# Substitutions in a helical minibinder against chorismate lyase

How do you grip a surface made largely of alanine, proline and valine, with histidine, serine and glutamine mixed in? Small nonpolar side chains offer little area to bury, and the polar groups beside them need partners once water is displaced. That is the problem this site on a Neisseriaceae chorismate lyase poses for a 63-residue minibinder. All structures here are computed, and every verdict on binding is a prediction from scoring a modeled interface, not a measurement.

Target sequence: MTESAQWHKHLPSAWVHENPALAALMQAESLTAALKALAAPFSVRLLHLGAVAWQPHEAGFIELAAATPLHGREVLLCLDDVPVVWARSVCAAASPQWRDLLDCGTQPLGARLFGHDLPLQRTAFEYAPIANPQPGAAETVWMRRSAFDWQGEKLYLGEAFLPALAGFLTSSQSV

Starting binder: SRLSKEEKEELKKEEEAEYRYMSSILEEAYEKGQIDEEEYEELVQLLASAYWNAILEIRRASR

A model of the two together, with the target as the first chain:
């Protein structure tokens, strides 16, 4: 009998010991800023903007009714044109404040969230292993989730860390 | 940059060695019951972040 996937407040300590660079990046407040700090060119590839369906874990996390119409933004964050993070932002379709912020095309959402004097509060990160959301992928990846609260209106943000990311964090070694 | 690539690689190796040493000290303290699981998990995460921030400083040659 298989239990449902559980969201954790912390990445597993044994995994962190073996993957300190990834763990540090996965704990960064602004993932966009953390990726831009790496040497490779950063870019955003827009996958979808508009109406979205709920994913299984989202409704309970931001406390919206399962039938609530949603507006969402799905992107790939890329280094050197290689996807390294899959990101999904979701709000109620009736939330004009969040819709205006999400309508940023390929601009980094983080720049809008943190670059303005907005009265935002953010939940602590939670982490879970999920199936890689990219088409045709078979492996499990780490996903983190959090929610922003803007005067009682919530934005869900889910970020899956894709396998190629590790290669951009590895230190070079002499042969 | 202000440091050669070889100097940067040596500094990164030193940071990794320090990280591994500190990780072993932290794990020993937890195994001996000197810190509880919540403290251990928090310190493990802080140590990883400190390590990576040091690596980023070396990459920027801003040491």
């Amino acid at each position: 009998m298989t239990e449902s996937a559980q969201w954790h407040k912390h990445l597993p300590s044994a995994w962190v010991h073996e993957n300190p660079a990834l763990a540090a990046l996965m704990q960064a407040e602004s993932l966009t800023a953390a990726l831009k700090a790496l040497a490779a060119p950063f870019s955003v590839r827009l996958l979808h903007l508009g109406a979205v369906a709920w994913q299984p874990h989202e409704a309970g996390f931001i406390e919206l009714a399962a039938a609530t119409p949603l507006h969402g933004r799905e992107v790939l964050l890329c280094l050197d044109d290689v996807p390294v993070v899959w990101a999904r932002s979701v709000c109620a379709a009736a939330s004009p404040q969040w819709r205006d912020l999400l309508d940023c095309g390929t601009q980094p959402l983080g720049a809008r969230l943190f670059g303005h004097d907005l009265p935002l509060q953010r939940t602590a990160f939670e982490y879970a292993p999920i199936a890689n959301p990219q088409p045709g992928a078979a492996e499990t990846v780490w996903m983190r989730r959090s929610a922003f609260d803007w005067q009682g209106e919530k934005l869900y943000l889910g970020e899956a860390f894709l396998p190629a990311l590790a290669g951009f964090l590895t230190s070079s070694q002499s042969v | 940059s202000r440091l050669s690539k070889e100097e940067k690689e040596e500094l990164k190796k030193e940071e990794e060695a320090e990280y591994r040493y500190m990780s072993s000290i932290l794990e020993e303290a937890y195994e001996k019951g000197q810190i509880d699981e919540e403290e251990y998990e928090e310190l493990v995460q802080l140590l990883a972040s400190a390590y990576w921030n040091a690596i980023l400083e070396i990459r920027r040659a801003s040491r």

Initially, binder helix 2 lays Y40, E41, V44 and Q45 against the target's H10, S13, V16, H17 and Q27. Further along, A48 and Y51 meet target P20, and W52 covers target A21, A24 and L169. Helix 1 contributes E9, K12, Y19 and R20. Each variant is made from and compared with the parent, meaning the best design so far.

## R59T

R59T ranks far worse than the parent. R59, near the end of binder helix 2, only grazes target L38, F168, L169 and T170, yet with threonine there the binder cannot be placed reliably. Arginine's reach or charge may matter, but such light contacts do not explain so large a loss.

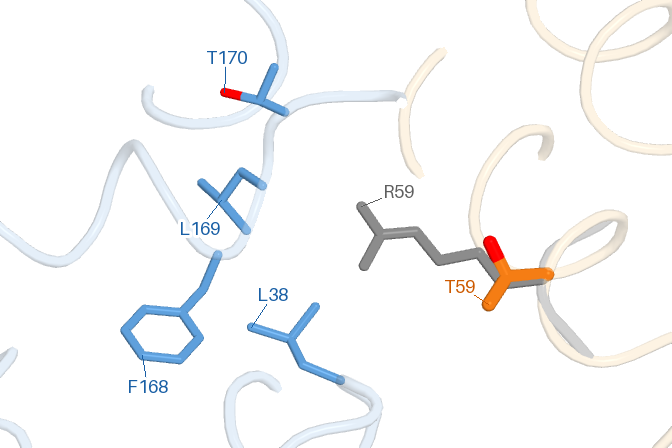
R59T is overlaid on the parent's pose, with the old side chain gray, the new one orange, and target L38, F168, L169 and T170 blue. Each close-up shows one of several predicted models, with close polar atoms joined by dashes; only those that persist from model to model count as bonds in the text.

## Y40Q and Q45S

With Y40Q and Q45S, predicted affinity falls sharply. Binder Y40 rests on target S13 and hydrogen-bonds to H17, while binder Q45 bonds to target H10 and packs against H10 and Q27. Their replacements keep only faint contacts, Q40 with H10 and S45 with Q27 and E29, and binder V44 loses target S13. Giving up both hydrogen bonds is a plausible cost, though neither substitution is isolated.

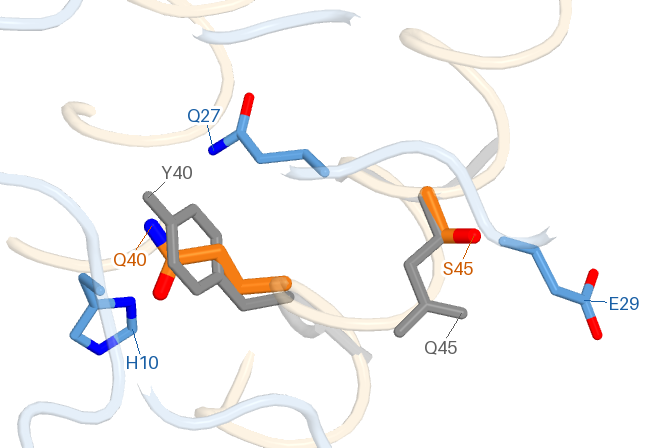
Q45S and Y40Q appear near target H10, Q27 and E29, with the parent overlaid on the new pose.

## E9Q and S49H

The E9Q and S49H variant is inferior by the score. On helix 1, position 9 trades target S172 for V175, at the chain's end. On helix 2, S49 lightly touches target A24 and Q27, whereas histidine brushes only A24. The larger ring apparently adds no useful packing, but either substitution could cause the drop.

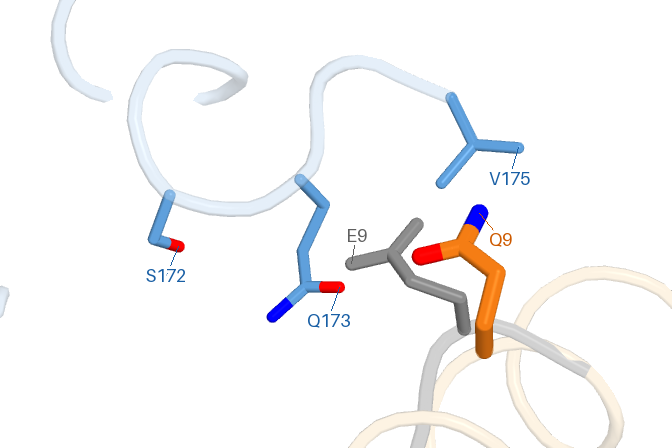
E9Q is shown with target S172, Q173 and V175.

## L56K and R59E

Combining L56K with R59E ranks lower. Binder L56 skims target A37 and L38, and lysine makes firmer contact with A37. Glutamate at 59 leaves arginine's neighbors for a marginal approach to target A37 and A39. The pose also changes, so the loss may reflect the whole placement as much as the charge reversal.

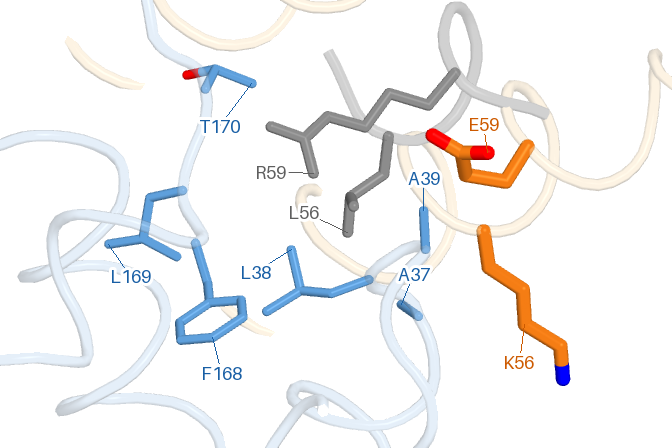
R59E and L56K are shown beside target A37, L38, A39, F168, L169 and T170.

## Y40S and V44N

Y40S with V44N ranks much worse. In the parent, V44 sits against target S13, V16 and H17, and Y40 also engages S13 and H17. The variant has no dependable binding geometry. Swapping a ring and a branched hydrocarbon for small polar groups probably removes too much nonpolar cover from this target helix.

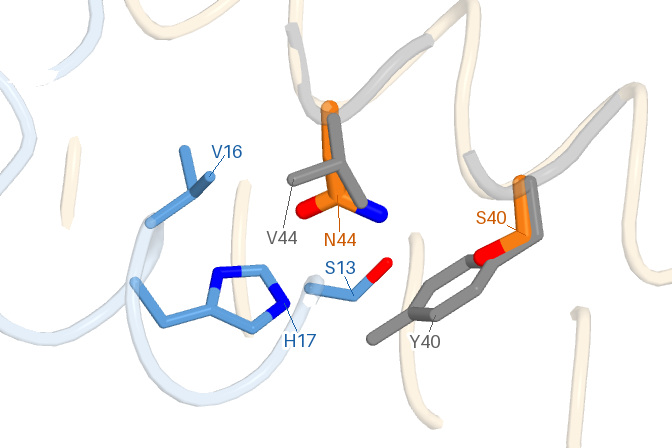
V44N and Y40S are superimposed on the parent's pose at target S13, V16 and H17.

## K12P and Q45E

Predicted affinity falls steeply for K12P plus Q45E. The binder sits differently: position 12 moves from target S171 to Q173, and position 45 leaves target H10 and Q27 for a salt bridge with R122 and packing against F125. Proline may disturb helix 1, or the new charge may favor another placement. A new salt bridge evidently does not guarantee a better interface.

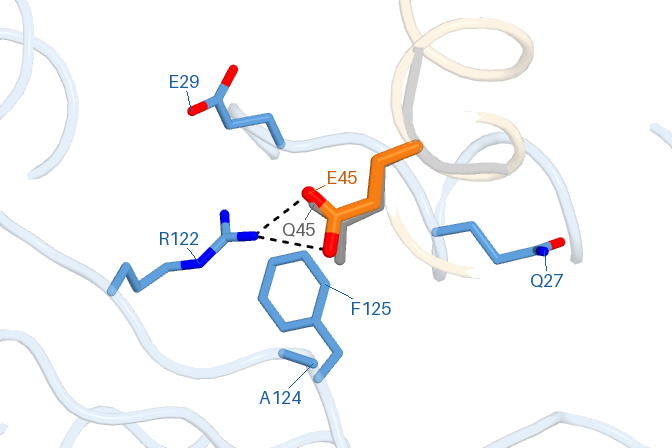
Q45E is drawn with target Q27, E29, R122, A124 and F125, with the parent overlaid on the new pose.

## E9K and R20M

E9K with R20M leaves predicted affinity essentially unchanged. Binder position 9 contacts target S172 with either charge. R20 hydrogen-bonds to the backbone of target H17, while methionine, in an altered pose, lies against H17 and P20. Nonpolar packing may offset the lost bond, but the parent stays.

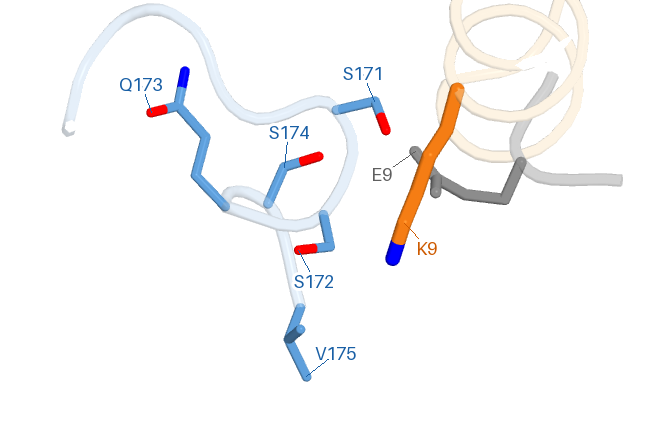
E9K is shown alongside target residues S171 through V175.

## W52I

W52I alone is far inferior by the score. The binder's tryptophan spans target A21, A24 and L169, and with isoleucine no convincing complex emerges. Alanines protrude very little, so a broad indole is probably needed to cover them and still reach the leucine. Hydrophobicity alone seems insufficient.

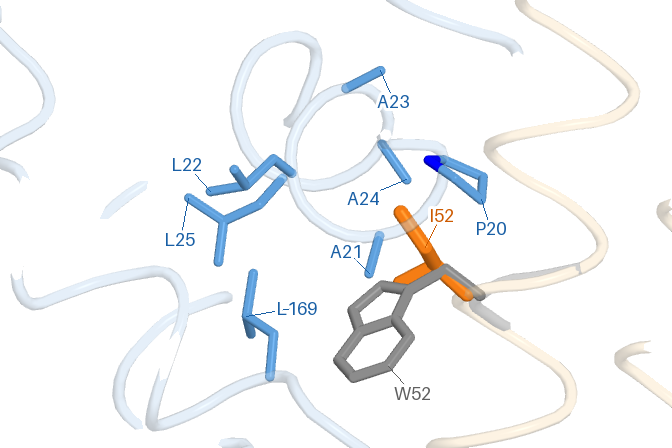
W52I is overlaid on the parent's pose, facing target P20 through L25 and L169.

## A48E and R59W

The A48E and R59W pair ranks far lower. Binder A48 sits directly against target P20, R59 lies loosely near target L38 and F168 through T170, and the variant's placement is uncertain. A carboxylate pressed against proline would be costly to desolvate. However, replacing R59 is already damaging in R59T, so the blame cannot be assigned.

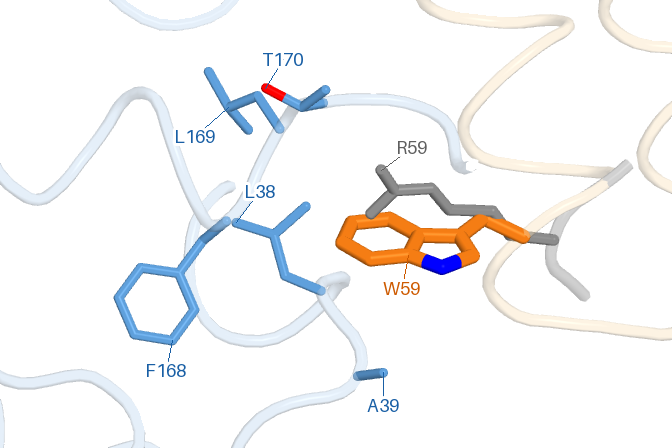
R59W is superimposed on the parent's pose near target L38, A39, F168, L169 and T170.

## E42Q

E42Q ranks worse. The glutamate on binder helix 2 only just reaches target H10, and glutamine makes no lasting contact. A weak electrostatic attraction may be lost, though the contacts say little about why.

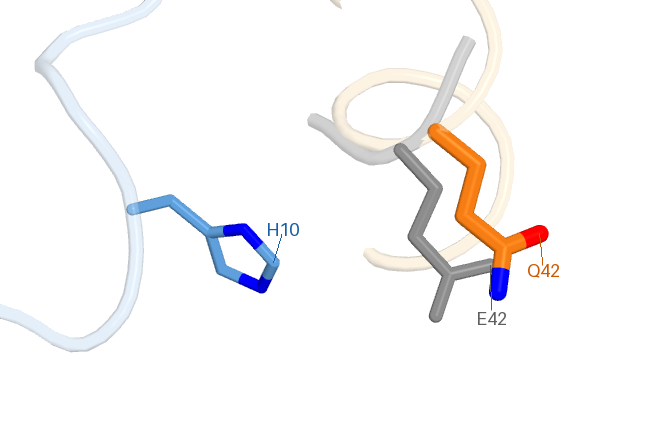
E42Q is shown next to target H10.

## S49V

With S49V, predicted affinity rises. Where serine merely skirts target A24 and Q27, valine packs against A24, and its compact hydrocarbon plausibly suits that methyl group. Elsewhere, binder R59 gains a hydrogen bond to the backbone of target F168, while binder Y40 loses its packing with target S13. This variant becomes the parent.

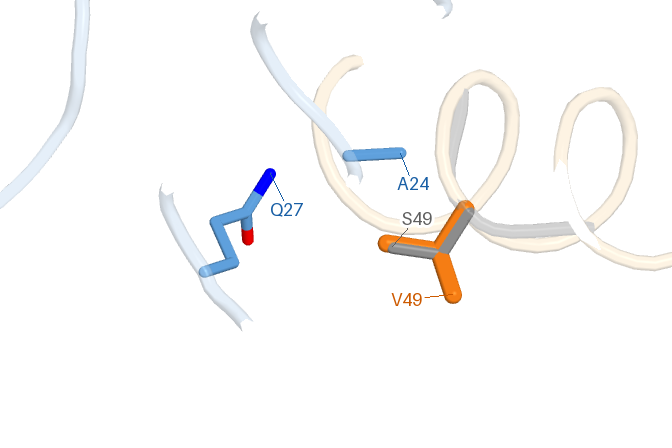
S49V is shown facing target A24 and Q27.

## E41F and R59E

Adding E41F and R59E makes predicted affinity fall a long way. In this parent, E41 is only loosely associated with target H10 and S13, but R59 hydrogen-bonds to the backbone of target F168 and L169. The variant yields no trustworthy pose. Glutamate cannot donate hydrogen bonds as arginine does, a likely factor, although the phenylalanine may contribute.

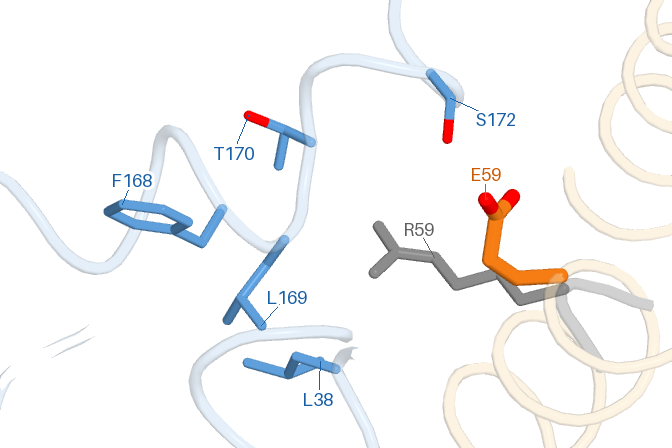
R59E is overlaid on the parent's pose beside target L38, F168, L169, T170 and S172.

## Y19F and Q45G

Y19F with Q45G is superior by the score. On helix 1, phenylalanine keeps tyrosine's contact with target P20 and adds H17. In the parent, Q45 lies against target H10 and hydrogen-bonds to Q27 and the L11 backbone; glycine instead bonds to Q27 through its own backbone.

Binder Y40, E42 and V49 gain packing with target S13, H10 and Q27, respectively, while R59 loses its bond to target F168. Removing the side chain at 45 may let helix 2 settle closer, but the gain belongs to the pair. Both substitutions are carried forward.

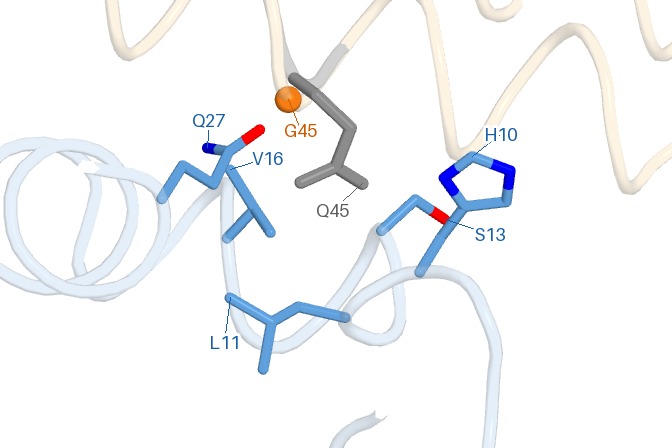
Q45G is shown among target H10, L11, S13, V16 and Q27.

## V44Y

V44Y ranks much lower than the new parent. The binder's valine fits against target S13, V16 and H17, whereas the tyrosine variant cannot be docked with confidence. The ring is probably too large for the space between the helices. Together with the earlier V44N pair, this suggests a preference for a compact nonpolar residue.

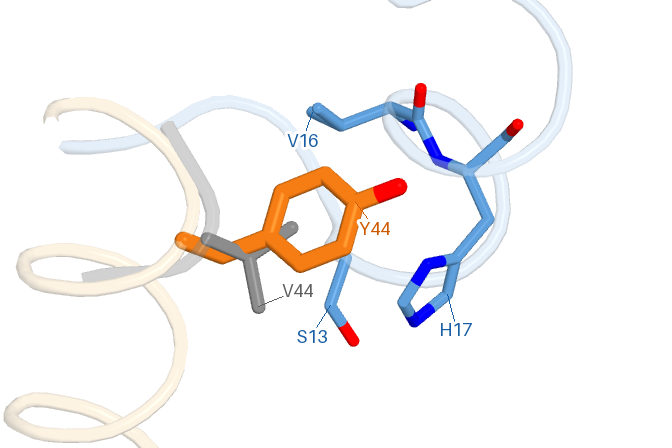
V44Y is superimposed on the parent's pose against target S13, V16 and H17.

## R20K and Y40Q

R20K with Y40Q ranks higher. Lysine keeps arginine's hydrogen bond to the target H17 backbone, packs against that residue and adds a salt bridge to target E18. Q40 retains target S13 but gives up tyrosine's bond to H17, which now has a partner in binder S23. Binder F19 gains target V16, and the binder's E41 backbone bonds to target S13 as V44 loses contact with it.

Both substitutions join the parent. Y40Q also appears in the much poorer Q45S variant, so its effect may depend on its neighbors, or R20K may outweigh a cost.

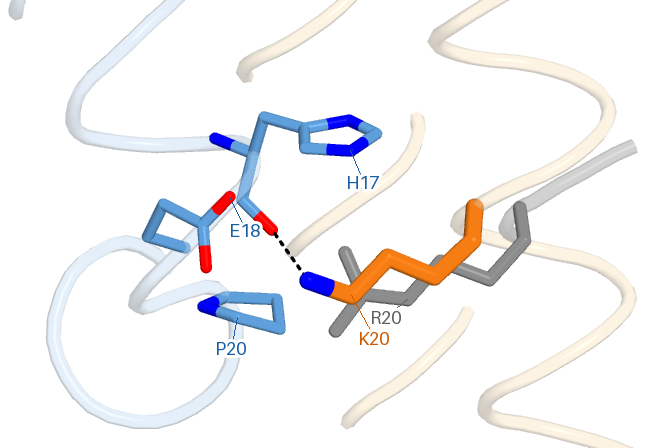
R20K is shown with target H17, E18 and P20.

## A48L

A48L is greatly inferior by the score. Alanine contacts only target P20, while leucine reaches V16, P20, A23, A24 and Q27, and binder E16 also picks up P20. However, binder K20 loses its bond to the target H17 backbone, E41 its backbone bond to target S13, and E42 its packing with target H10. Leucine seems to act as a wedge, gaining local contact at the expense of the wider fit, and is not kept.

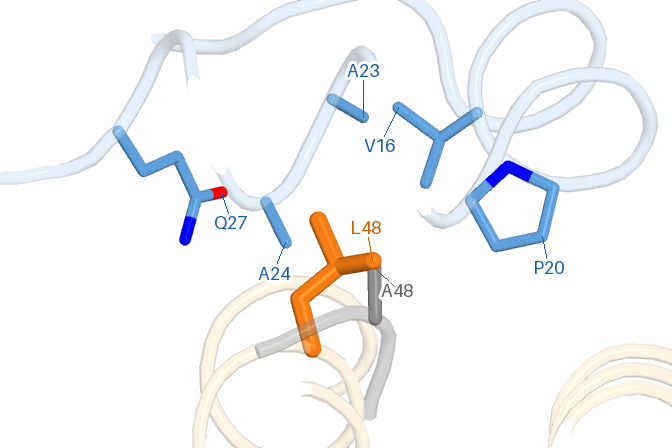
A48L is shown amid target V16, P20, A23, A24 and Q27.

## The combined design: Y19F, R20K, Y40Q, Q45G and S49V

The best design carries these five substitutions, ranks far better than the start and has a confidently predicted interface.

Final binder: SRLSKEEKEELKKEEEAEFKYMSSILEEAYEKGQIDEEEQEELVGLLAVAYWNAILEIRRASR

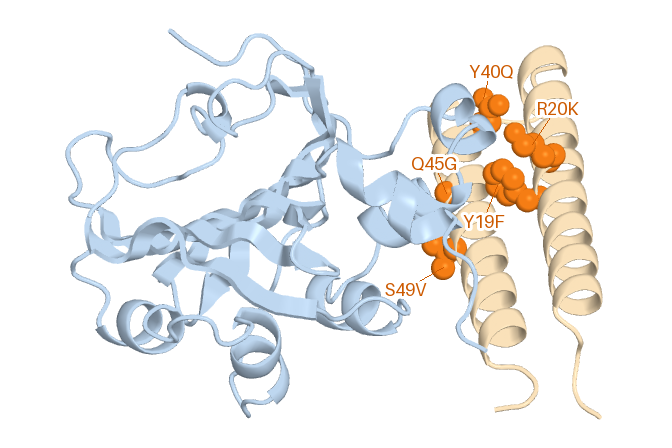
The whole complex shows the target in pale blue and the binder in pale orange, with side chains that differ from the start as orange spheres.

## What this target wants

The predictions favor small residues along the middle of binder helix 2: V44 on target V16, A48 on P20, V49 on A24 and Q27, and G45 offering its backbone to Q27. Aromatics flank them, with binder F19 over target V16, H17 and P20, Y51 over P20 and A21, and W52 bridging A21, A24 and L169. Single substitutions support V44, A48, V49 and W52, while F19 and G45 are supported only as a pair.

At the edges, the predictions favor long, positively charged hydrogen-bond donors. Binder K20 engages target H17 and E18, and binder R59 reaches the backbone of target L169 and S171. Polar binder residues S23, Q40, E41 and E42 attend to target H17, S13 and H10, with glutamate preferred to glutamine at 42.

For predicted affinity, avoid bulk at binder positions 44 and 48, shrinking W52, or replacing R59, however light its contacts first look. Proline in helix 1 and acidic residues at 45 or 48 are also suspect, though they appear only in paired substitutions.